Biochemist: The target is a CENP-V/GFA domain-containing protein from leotiomyceta: MEGTCLCGAVTVTINDSELFSRPRGHLCHCLNCRKTASSAFGSNLAIESEKVTIKGAENMNVYADYDTTSGKCVRRHFCKTCGNPIQSIAEAYPGKTILKMGIFEKVMTPEWESFVKDRHPWISGLEGAVQFKAESGGEKV

The starting nanobody, numbered sequentially, is: QVQLVESGGALVQPGGSLRLSCAASGFIYGALLLRWYRQAPGKEREWVAGMLVILDSTSYEDSVKGRFTISRDDARNTVYLQMNSLKPEDTAVYYCNVYIGRDYWGQGTQVTVSS

Here is the predicted structure of the unmutated complex.
């Protein structure tokens, strides 16, 4: 599956034949994900970094974000021309990439939501998705 | 359908160690969550440790942090709980849980910590 940033300078290819049979999509309601997405929530895919190919990687800038719950760095990648968020690489999740799904036409149904304590009150929880109060995999609501 | 069988529960002295195993009949690599719960006599079942599979992200209840470790072996389709520095308050029936669209539970294994 392939996605491109708004200006076309960065192309992301997901190399996974099981992409839709092992869904790993999630929504994140924390303020930093809302800022990154410029949206009411972040729409993400967690995936092994080895399954992601980026063409035009030289057209990305990286913001090293230390304002995290764990204090560990999250490296937020975005297109330097159009500003489109591409991916986040977190020290907390070695070997994993968090893709920003806004660059893809097709988005699988999210399987969980994180930081639901910060979800806007006018947004209902997604039916069938696991609801985490804060960090993915942490305390359920 | 996933069936879970826990093993490794035993009587052990304070300060001792145990490794619990949870053998699954279905594939756990497709799971969202792998978890361990425990239930002491007269108490509610409580969450002990969890793993979000795709991120290899682990989390622990405060009283077991630094003493317990959740792990998995995908080739053996097995979840583990390594329990170190055991205390009498760790005495409980320990349950394996796997979430794949719904919760699947094992029957439990008894851990008793007593001098």
């Amino acid at each position: 599956m392939e996605g491109t940033c708004l200006c076309g300078a960065v192309t992301v290819t997901i190399n996974d034949s099981e992409l839709f049979s092992r869904p790993r999509g999630h929504l994140c309601h924390c303020l930093n994900c809302r800022k990154t997405a410029s949206s009411a929530f972040g729409s993400n895919l967690a995936i092994e970094s080895e399954k992601v190919t980026i063409k035009g990687a030289e057209n990305m800038n990286v913001y090293a974000d230390y304002d995290t719950t764990s204090g560990k760095c999250v490296r937020r990648h975005f297109c330097k021309t159009c500003g489109n968020p591409i991916q986040s690489i977190a020290e907390a999740y070695p070997g994993k990439t968090i893709l920003k799904m806004g660059i893809f036409e097709k988005v699988m149904t999210p399987e969980w939501e994180s930081f639901v304590k910060d979800r806007h009150p006018w947004i209902s929880g997604l039916e069938g998705a696991v609801q985490f109060k804060a960090e993915s995999g942490g305390e359920k609501v | 359908q996933v069936q879970l069988v826990e093993s490794g529960g035993a009587l052990v002295q304070p300060g001792g160690s145990l490794r619990l195993s949870c053998a699954a009949s279905g594939f756990i690599y497709g799971a969202l969550l792998l978890r361990w719960y425990r239930q002491a006599p007269g108490k509610e079942r409580e969450w002990v440790a969890g793993m979000l599979v795709i991120l290899d992200s682990t989390s622990y209840e405060d009283s077991v942090k630094g003493r317990f470790t959740i792990s998995r072996d995908d080739a053996r389709n097995t979840v583990y709980l390594q329990m170190n520095s055991l205390k009498p308050e760790d005495t409980a029936v320990y349950y394996c849980n796997v979430y794949i669209g719904r919760d699947y539970w094992g029957q439990g294994t008894q851990v008793t910590v007593s001098s």

Structural biologist: All structures and binding effects here come from prediction, not laboratory measurement.

Biochemist: The first candidate has valine in place of Ile54 and proline in place of Leu55, in the nanobody's CDR2. Ile54 touches the target's Arg24, Ala46 and Trp112 and hydrogen-bonds through backbone to Lys96; Leu55 touches Ala46, Tyr93 and Lys96. What happens?

Structural biologist: It is predicted to bind far more weakly than the start, with no reliable placement. Proline may distort the loop, and valine offers less surface.

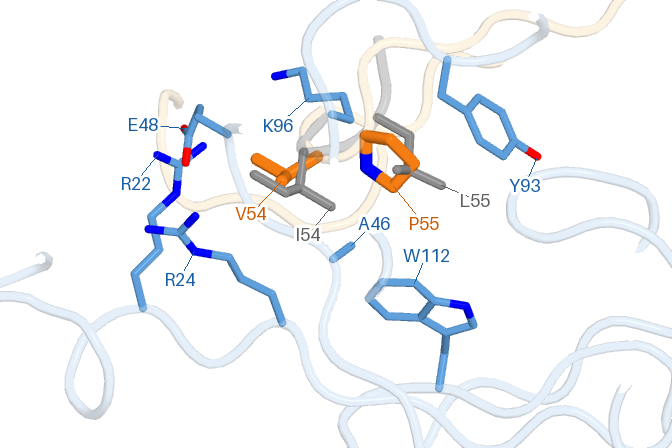
Valine 54 and proline 55 overlaid on the starting pose near Ala46 and Lys96, with old side chains gray, new ones orange and target residues blue. Throughout, dashed lines are the polar contacts of just the one model drawn; some don't hold up in repeat predictions, and the text doesn't count them.

Biochemist: What about tyrosine in place of Leu33, which meets target Phe132, and phenylalanine in place of Leu52, which meets Trp112, Ser136 and Gly137?

Structural biologist: Predicted binding is much weaker, and the pose is uncertain. Either ring might crowd this patch.

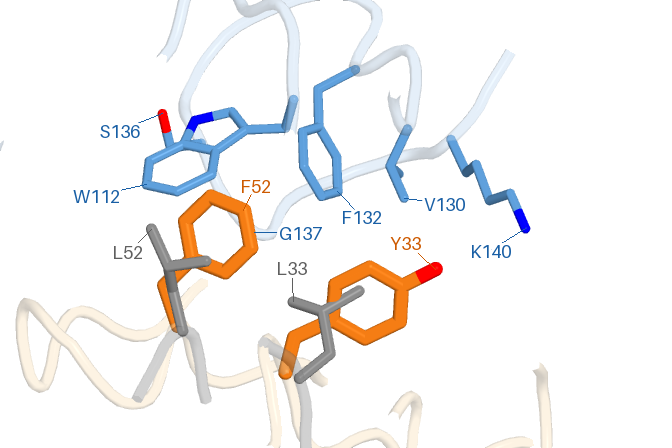
Tyrosine 33 and phenylalanine 52 with target Trp112 and Phe132.

Biochemist: And tryptophan in place of both Leu55 and Tyr29, which lies against target Arg22 and makes a backbone hydrogen bond there?

Structural biologist: This is predicted to bind far more weakly. Without a dependable pose, excess bulk is only a guess.

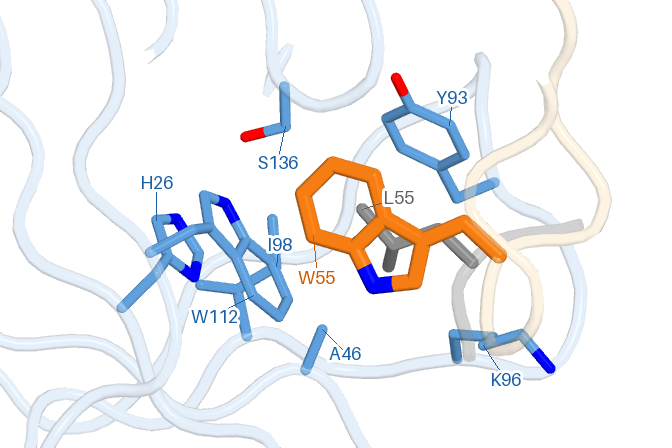
Tryptophan 55 with target Tyr93 and Lys96.

Biochemist: Suppose methionine goes in place of Leu52, beside target Trp112, and tyrosine in place of Ile54, beside Ala46?

Structural biologist: Much weaker binding is predicted. Met52 adds target Phe132, and Tyr54 hydrogen-bonds to Arg24 and Glu48 but leaves Ala46 and Trp112. The polar gains may not repay the lost nonpolar packing.

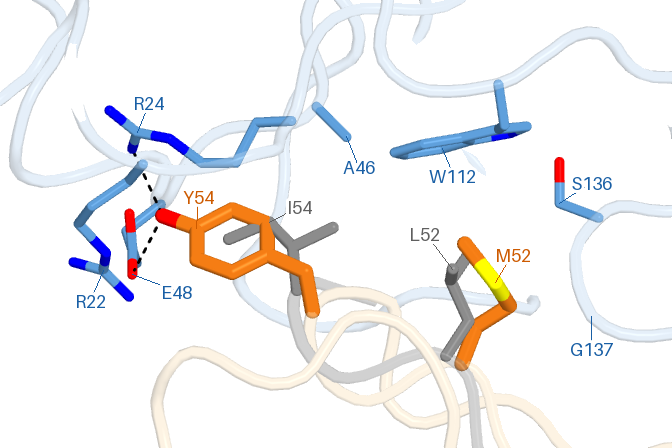
Tyrosine 54 and methionine 52 with target Arg24, Glu48 and Trp112.

Biochemist: Next is asparagine in place of Gly30, which grazes target Arg22, and alanine in place of Ser57, which rests on Tyr93.

Structural biologist: That candidate is predicted to bind more tightly and becomes the running best. Asn30 brushes target Ser21, Arg22 and Pro23, while Ala57 keeps Tyr93. A methyl group may suit that ring, but such small contact changes explain little.

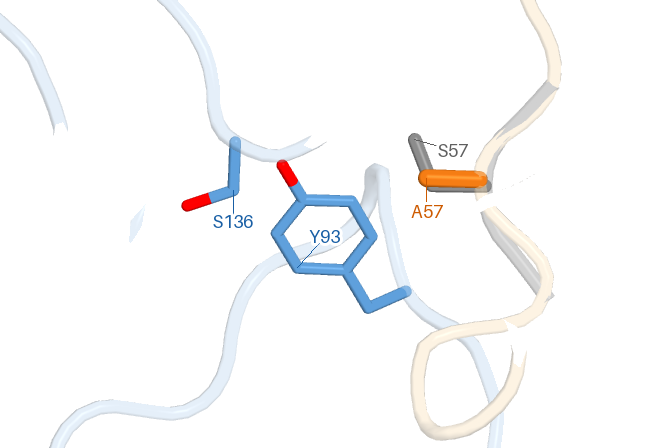
Alanine 57 with target Tyr93 and Ser136.

Biochemist: On that background, how about glutamate in place of Tyr29, against target Arg22, and tryptophan in place of Leu55, against Tyr93?

Structural biologist: It is predicted to bind far more weakly. Glu29 keeps only the backbone bond to Arg22. Trp55 reaches target His26, Ile98 and Ser136, but the nanobody's Leu32 and Leu52 lose contacts, suggesting a displaced interface.

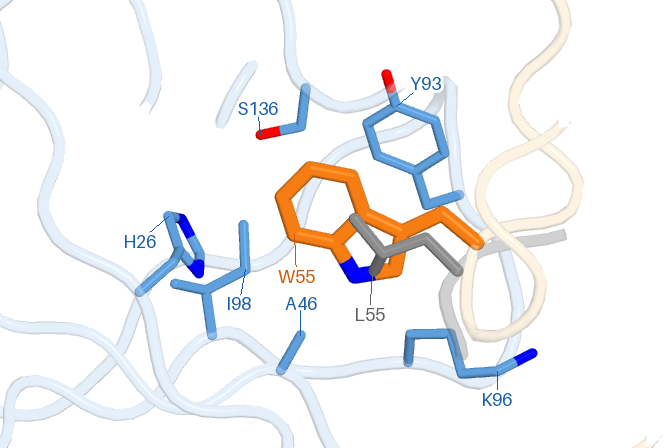
Tryptophan 55 with target His26, Tyr93 and Ile98.

Biochemist: Then tyrosine in place of Leu52, now also touching target Phe132, and alanine in place of Asp56, which forms a salt bridge with Lys96?

Structural biologist: The prediction is much weaker binding, with no trustworthy pose. Alanine cannot pair with lysine, and tyrosine may be too large.

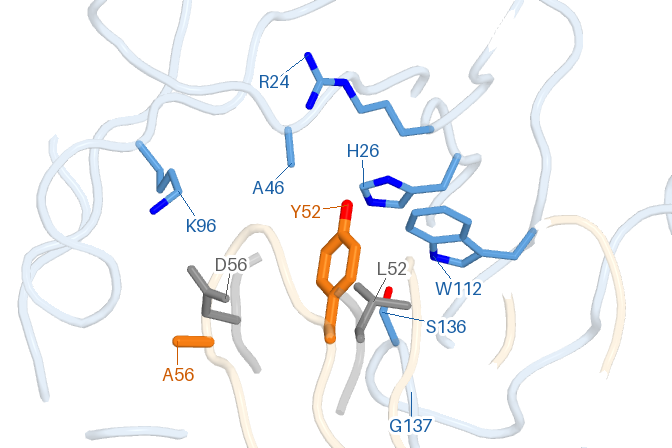
Tyrosine 52 and alanine 56 with target Lys96 and Trp112.

Biochemist: What of valine in place of Ile54, which spans target Arg22, Arg24, Ala46 and Trp112, with glutamate in place of CDR3's Tyr99, which covers Val130?

Structural biologist: These are predicted to weaken binding. Val54 loses both arginines, and Glu99 trades Val130 for a salt bridge with target Lys140. Reduced packing probably outweighs the charge pair.

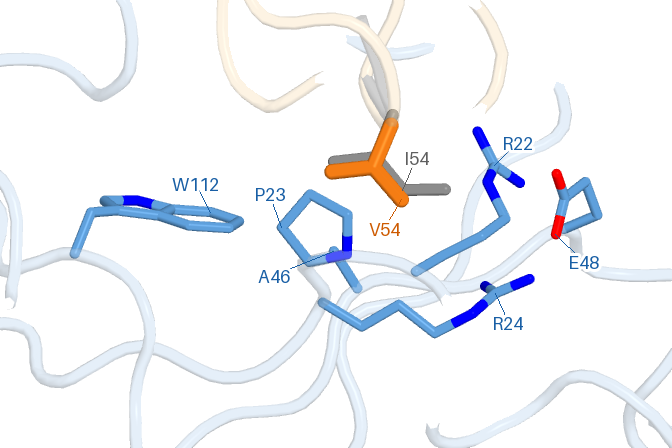
Valine 54 with target Arg24, Ala46 and Trp112.

Biochemist: And proline in place of Leu33 with tyrosine in place of Leu52, both neighbors of target Phe132?

Structural biologist: The nanobody is predicted to bind far more weakly and finds no convincing position. Proline may strain CDR1, though every candidate with a ring at 52 has fared similarly.

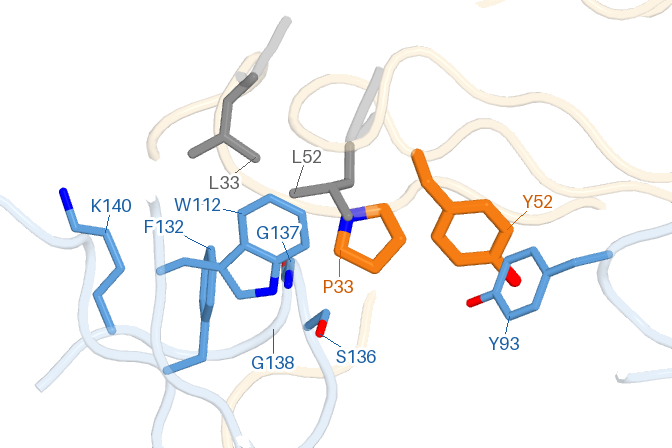
Tyrosine 52 and proline 33 with target Trp112 and Phe132.

Biochemist: Consider tyrosine in place of Leu55, beside target Tyr93 and Lys96, and phenylalanine in place of Tyr99, on Val130.

Structural biologist: Weaker binding is predicted. Both keep their partners, but the nanobody's Asp56 loses its salt bridge, Ile54 leaves target Trp112 and Leu52 leaves Phe132. The ring at 55 may push CDR2 aside.

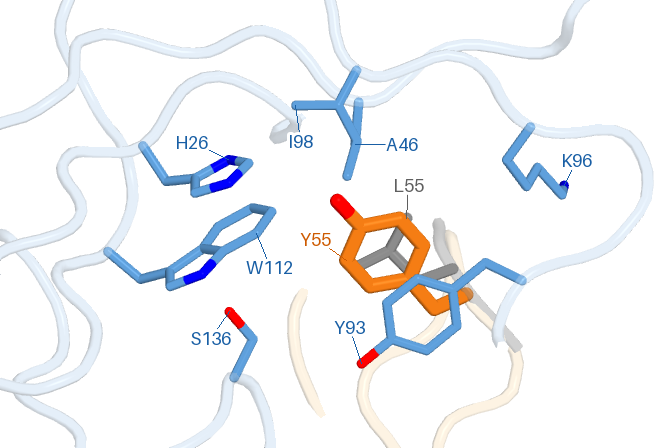
Tyrosine 55 with target Ala46, Tyr93 and Lys96.

Biochemist: How about phenylalanine in place of Asn30, which skims target Ser21 through Pro23, and serine in place of Asp103, which has no steady partner?

Structural biologist: This pair is predicted to bind more tightly, making a new running best. Phe30 settles against target Ser21 and Arg22, while Ser103 stays uninvolved. The nanobody's Arg35 and Trp47 also gain packing on Lys140 and Gly138, respectively. Rings sit well against arginine, so Phe30 is the likelier contributor, though it is not isolated.

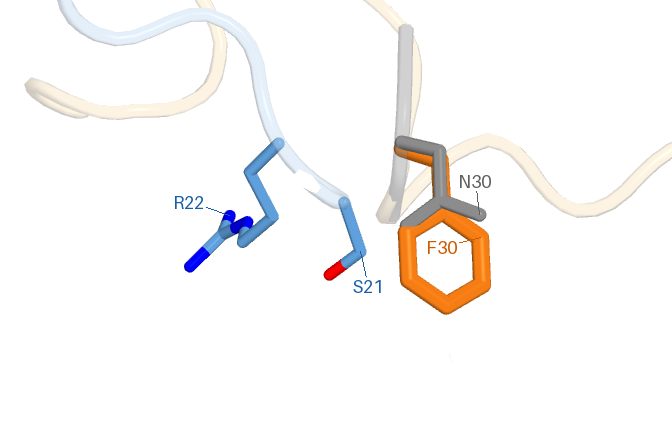
Phenylalanine 30 with target Ser21 and Arg22.

Biochemist: From there, what about asparagine in place of Arg35, which touches the like-charged target Lys140, and isoleucine in place of Leu55, on Ala46, Tyr93 and Lys96?

Structural biologist: It is predicted to bind more weakly. Asn35 makes no lasting contact, and Ile55 loses Ala46. Any relief from repulsion apparently fails to offset the lost packing.

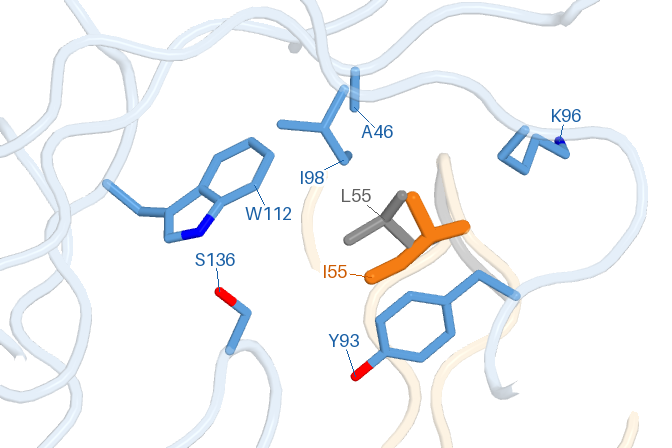
Isoleucine 55 with target Ala46 and Tyr93.

Biochemist: Next, phenylalanine in place of Leu32, which touches target Pro23, Trp112 and Val130, and leucine in place of Ile54, on Arg22, Ala46 and Trp112?

Structural biologist: Predicted binding becomes much weaker. Phe32 exchanges Pro23 for Phe132, Leu54 leaves Trp112 and Arg22 for Arg24, and the nanobody's Tyr29 loses Arg22 entirely. Shape seems to matter here beyond hydrophobicity.

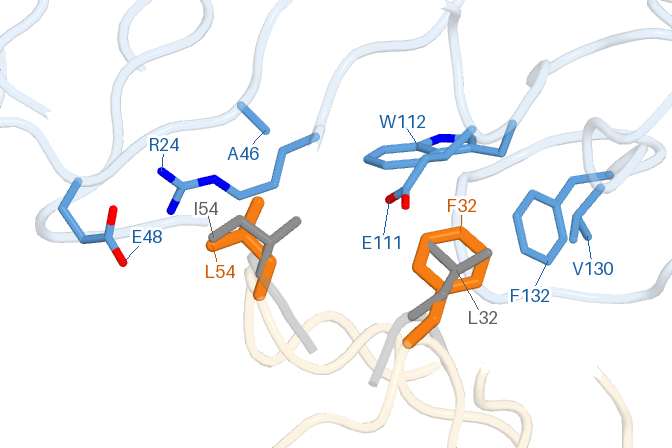
Leucine 54 and phenylalanine 32 with target Ala46, Trp112 and Phe132.

Biochemist: And alanine in place of Leu33, on target Phe132, with serine in place of Ala57, on Tyr93?

Structural biologist: It is predicted to bind about as tightly, so the running best stands. Ala33 only grazes Phe132, which the nanobody's Leu32 now reaches, and Ser57 keeps Tyr93. Neither position seems to require its previous side chain, unless the effects cancel.

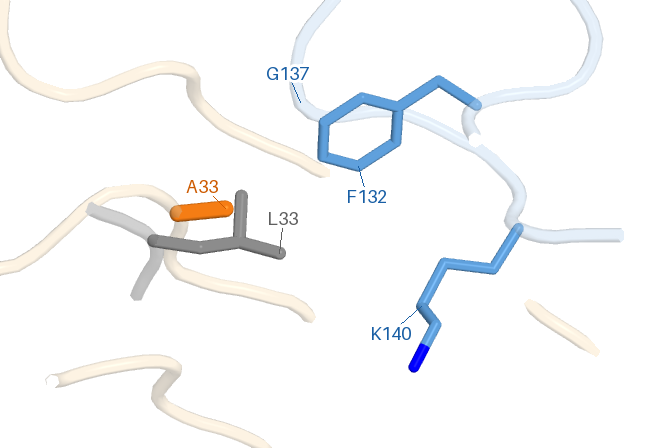
Alanine 33 with target Phe132 and Gly137.

Biochemist: What about phenylalanine in place of Leu32 and leucine in place of Tyr99, both touching target Val130?

Structural biologist: Together they are predicted to bind more weakly. Phe32 adds target Glu111, but Leu99 hardly reaches Val130, and the nanobody's Arg35 and Leu52 lose packing. Leucine may be too short at 99, or the ring at 32 disruptive.

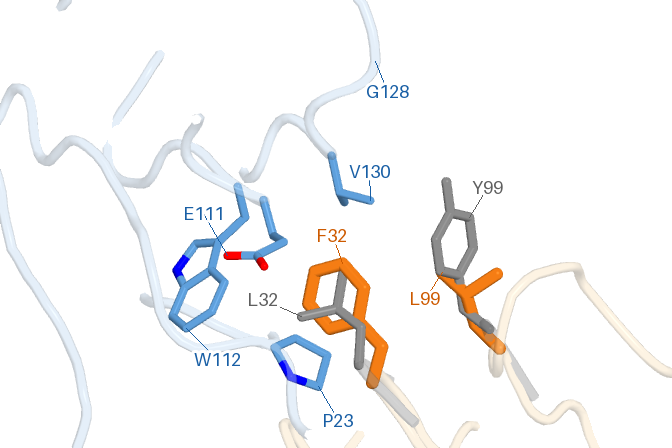
Phenylalanine 32 and leucine 99 with target Trp112 and Val130.

Biochemist: And aspartate in place of Leu33, against target Phe132, with lysine in place of Gly101, which has no steady contact?

Structural biologist: Tighter binding is predicted, and this becomes the running best. Asp33 keeps Phe132 and forms a salt bridge with target Lys140, while Lys101 finds no partner. The nanobody's Arg35 gains a hydrogen bond to Gly137's backbone, and Leu32 adds Glu111 and Phe132, although Ile54 leaves Trp112. Adding a charge pair while keeping local packing plausibly helps, but the replacements are not separated.

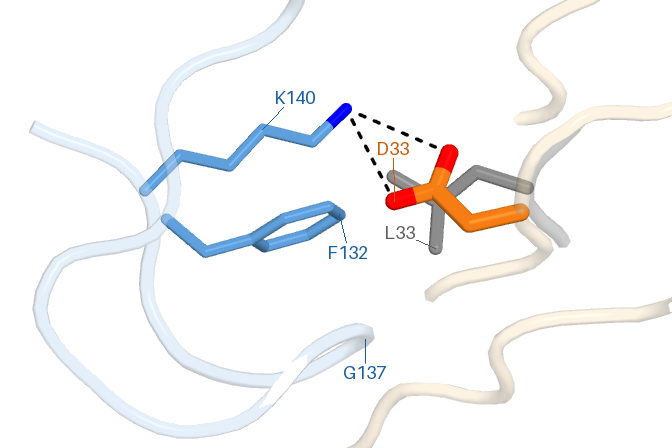
Aspartate 33 with target Phe132 and Lys140.

Biochemist: Which design is best overall?

Structural biologist: That one, carrying Phe30, Asp33, Ala57, Lys101 and Ser103. It has a confident modelled interface and is predicted to bind far more tightly than the start: QVQLVESGGALVQPGGSLRLSCAASGFIYFALDLRWYRQAPGKEREWVAGMLVILDATSYEDSVKGRFTISRDDARNTVYLQMNSLKPEDTAVYYCNVYIKRSYWGQGTQVTVSS

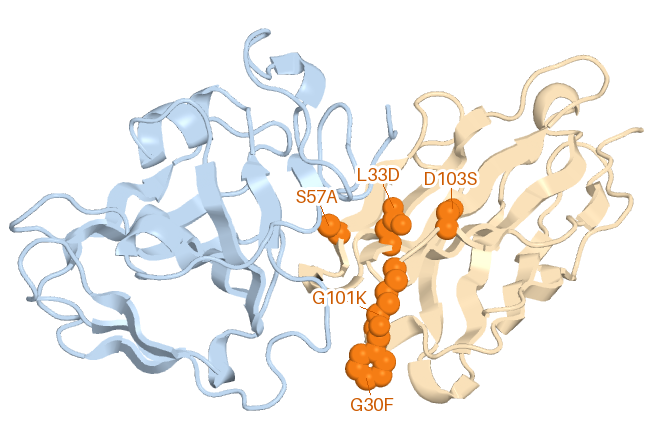
The final complex, target pale blue and nanobody pale orange, with changed side chains as orange spheres.

Biochemist: So what does this target want?

Structural biologist: The predictions favor aliphatic side chains at the center: nanobody Leu32 and Leu52 against target Trp112 and Phe132, and Ile54 and Leu55 around Ala46. Aromatics suit the flanks, with Tyr29 and Phe30 on target Arg22 and Tyr99 on Val130. Aspartates at 33 and 56 complement target Lys140 and Lys96, Arg35 reaches the backbone at Gly137 and Gly138, and a small residue serves at 57.

They disfavor rings at 32, 52, 54 or 55, proline at 33 or 55, and giving up packing for polar contacts. Since every replacement comes paired with another, these preferences remain inferences.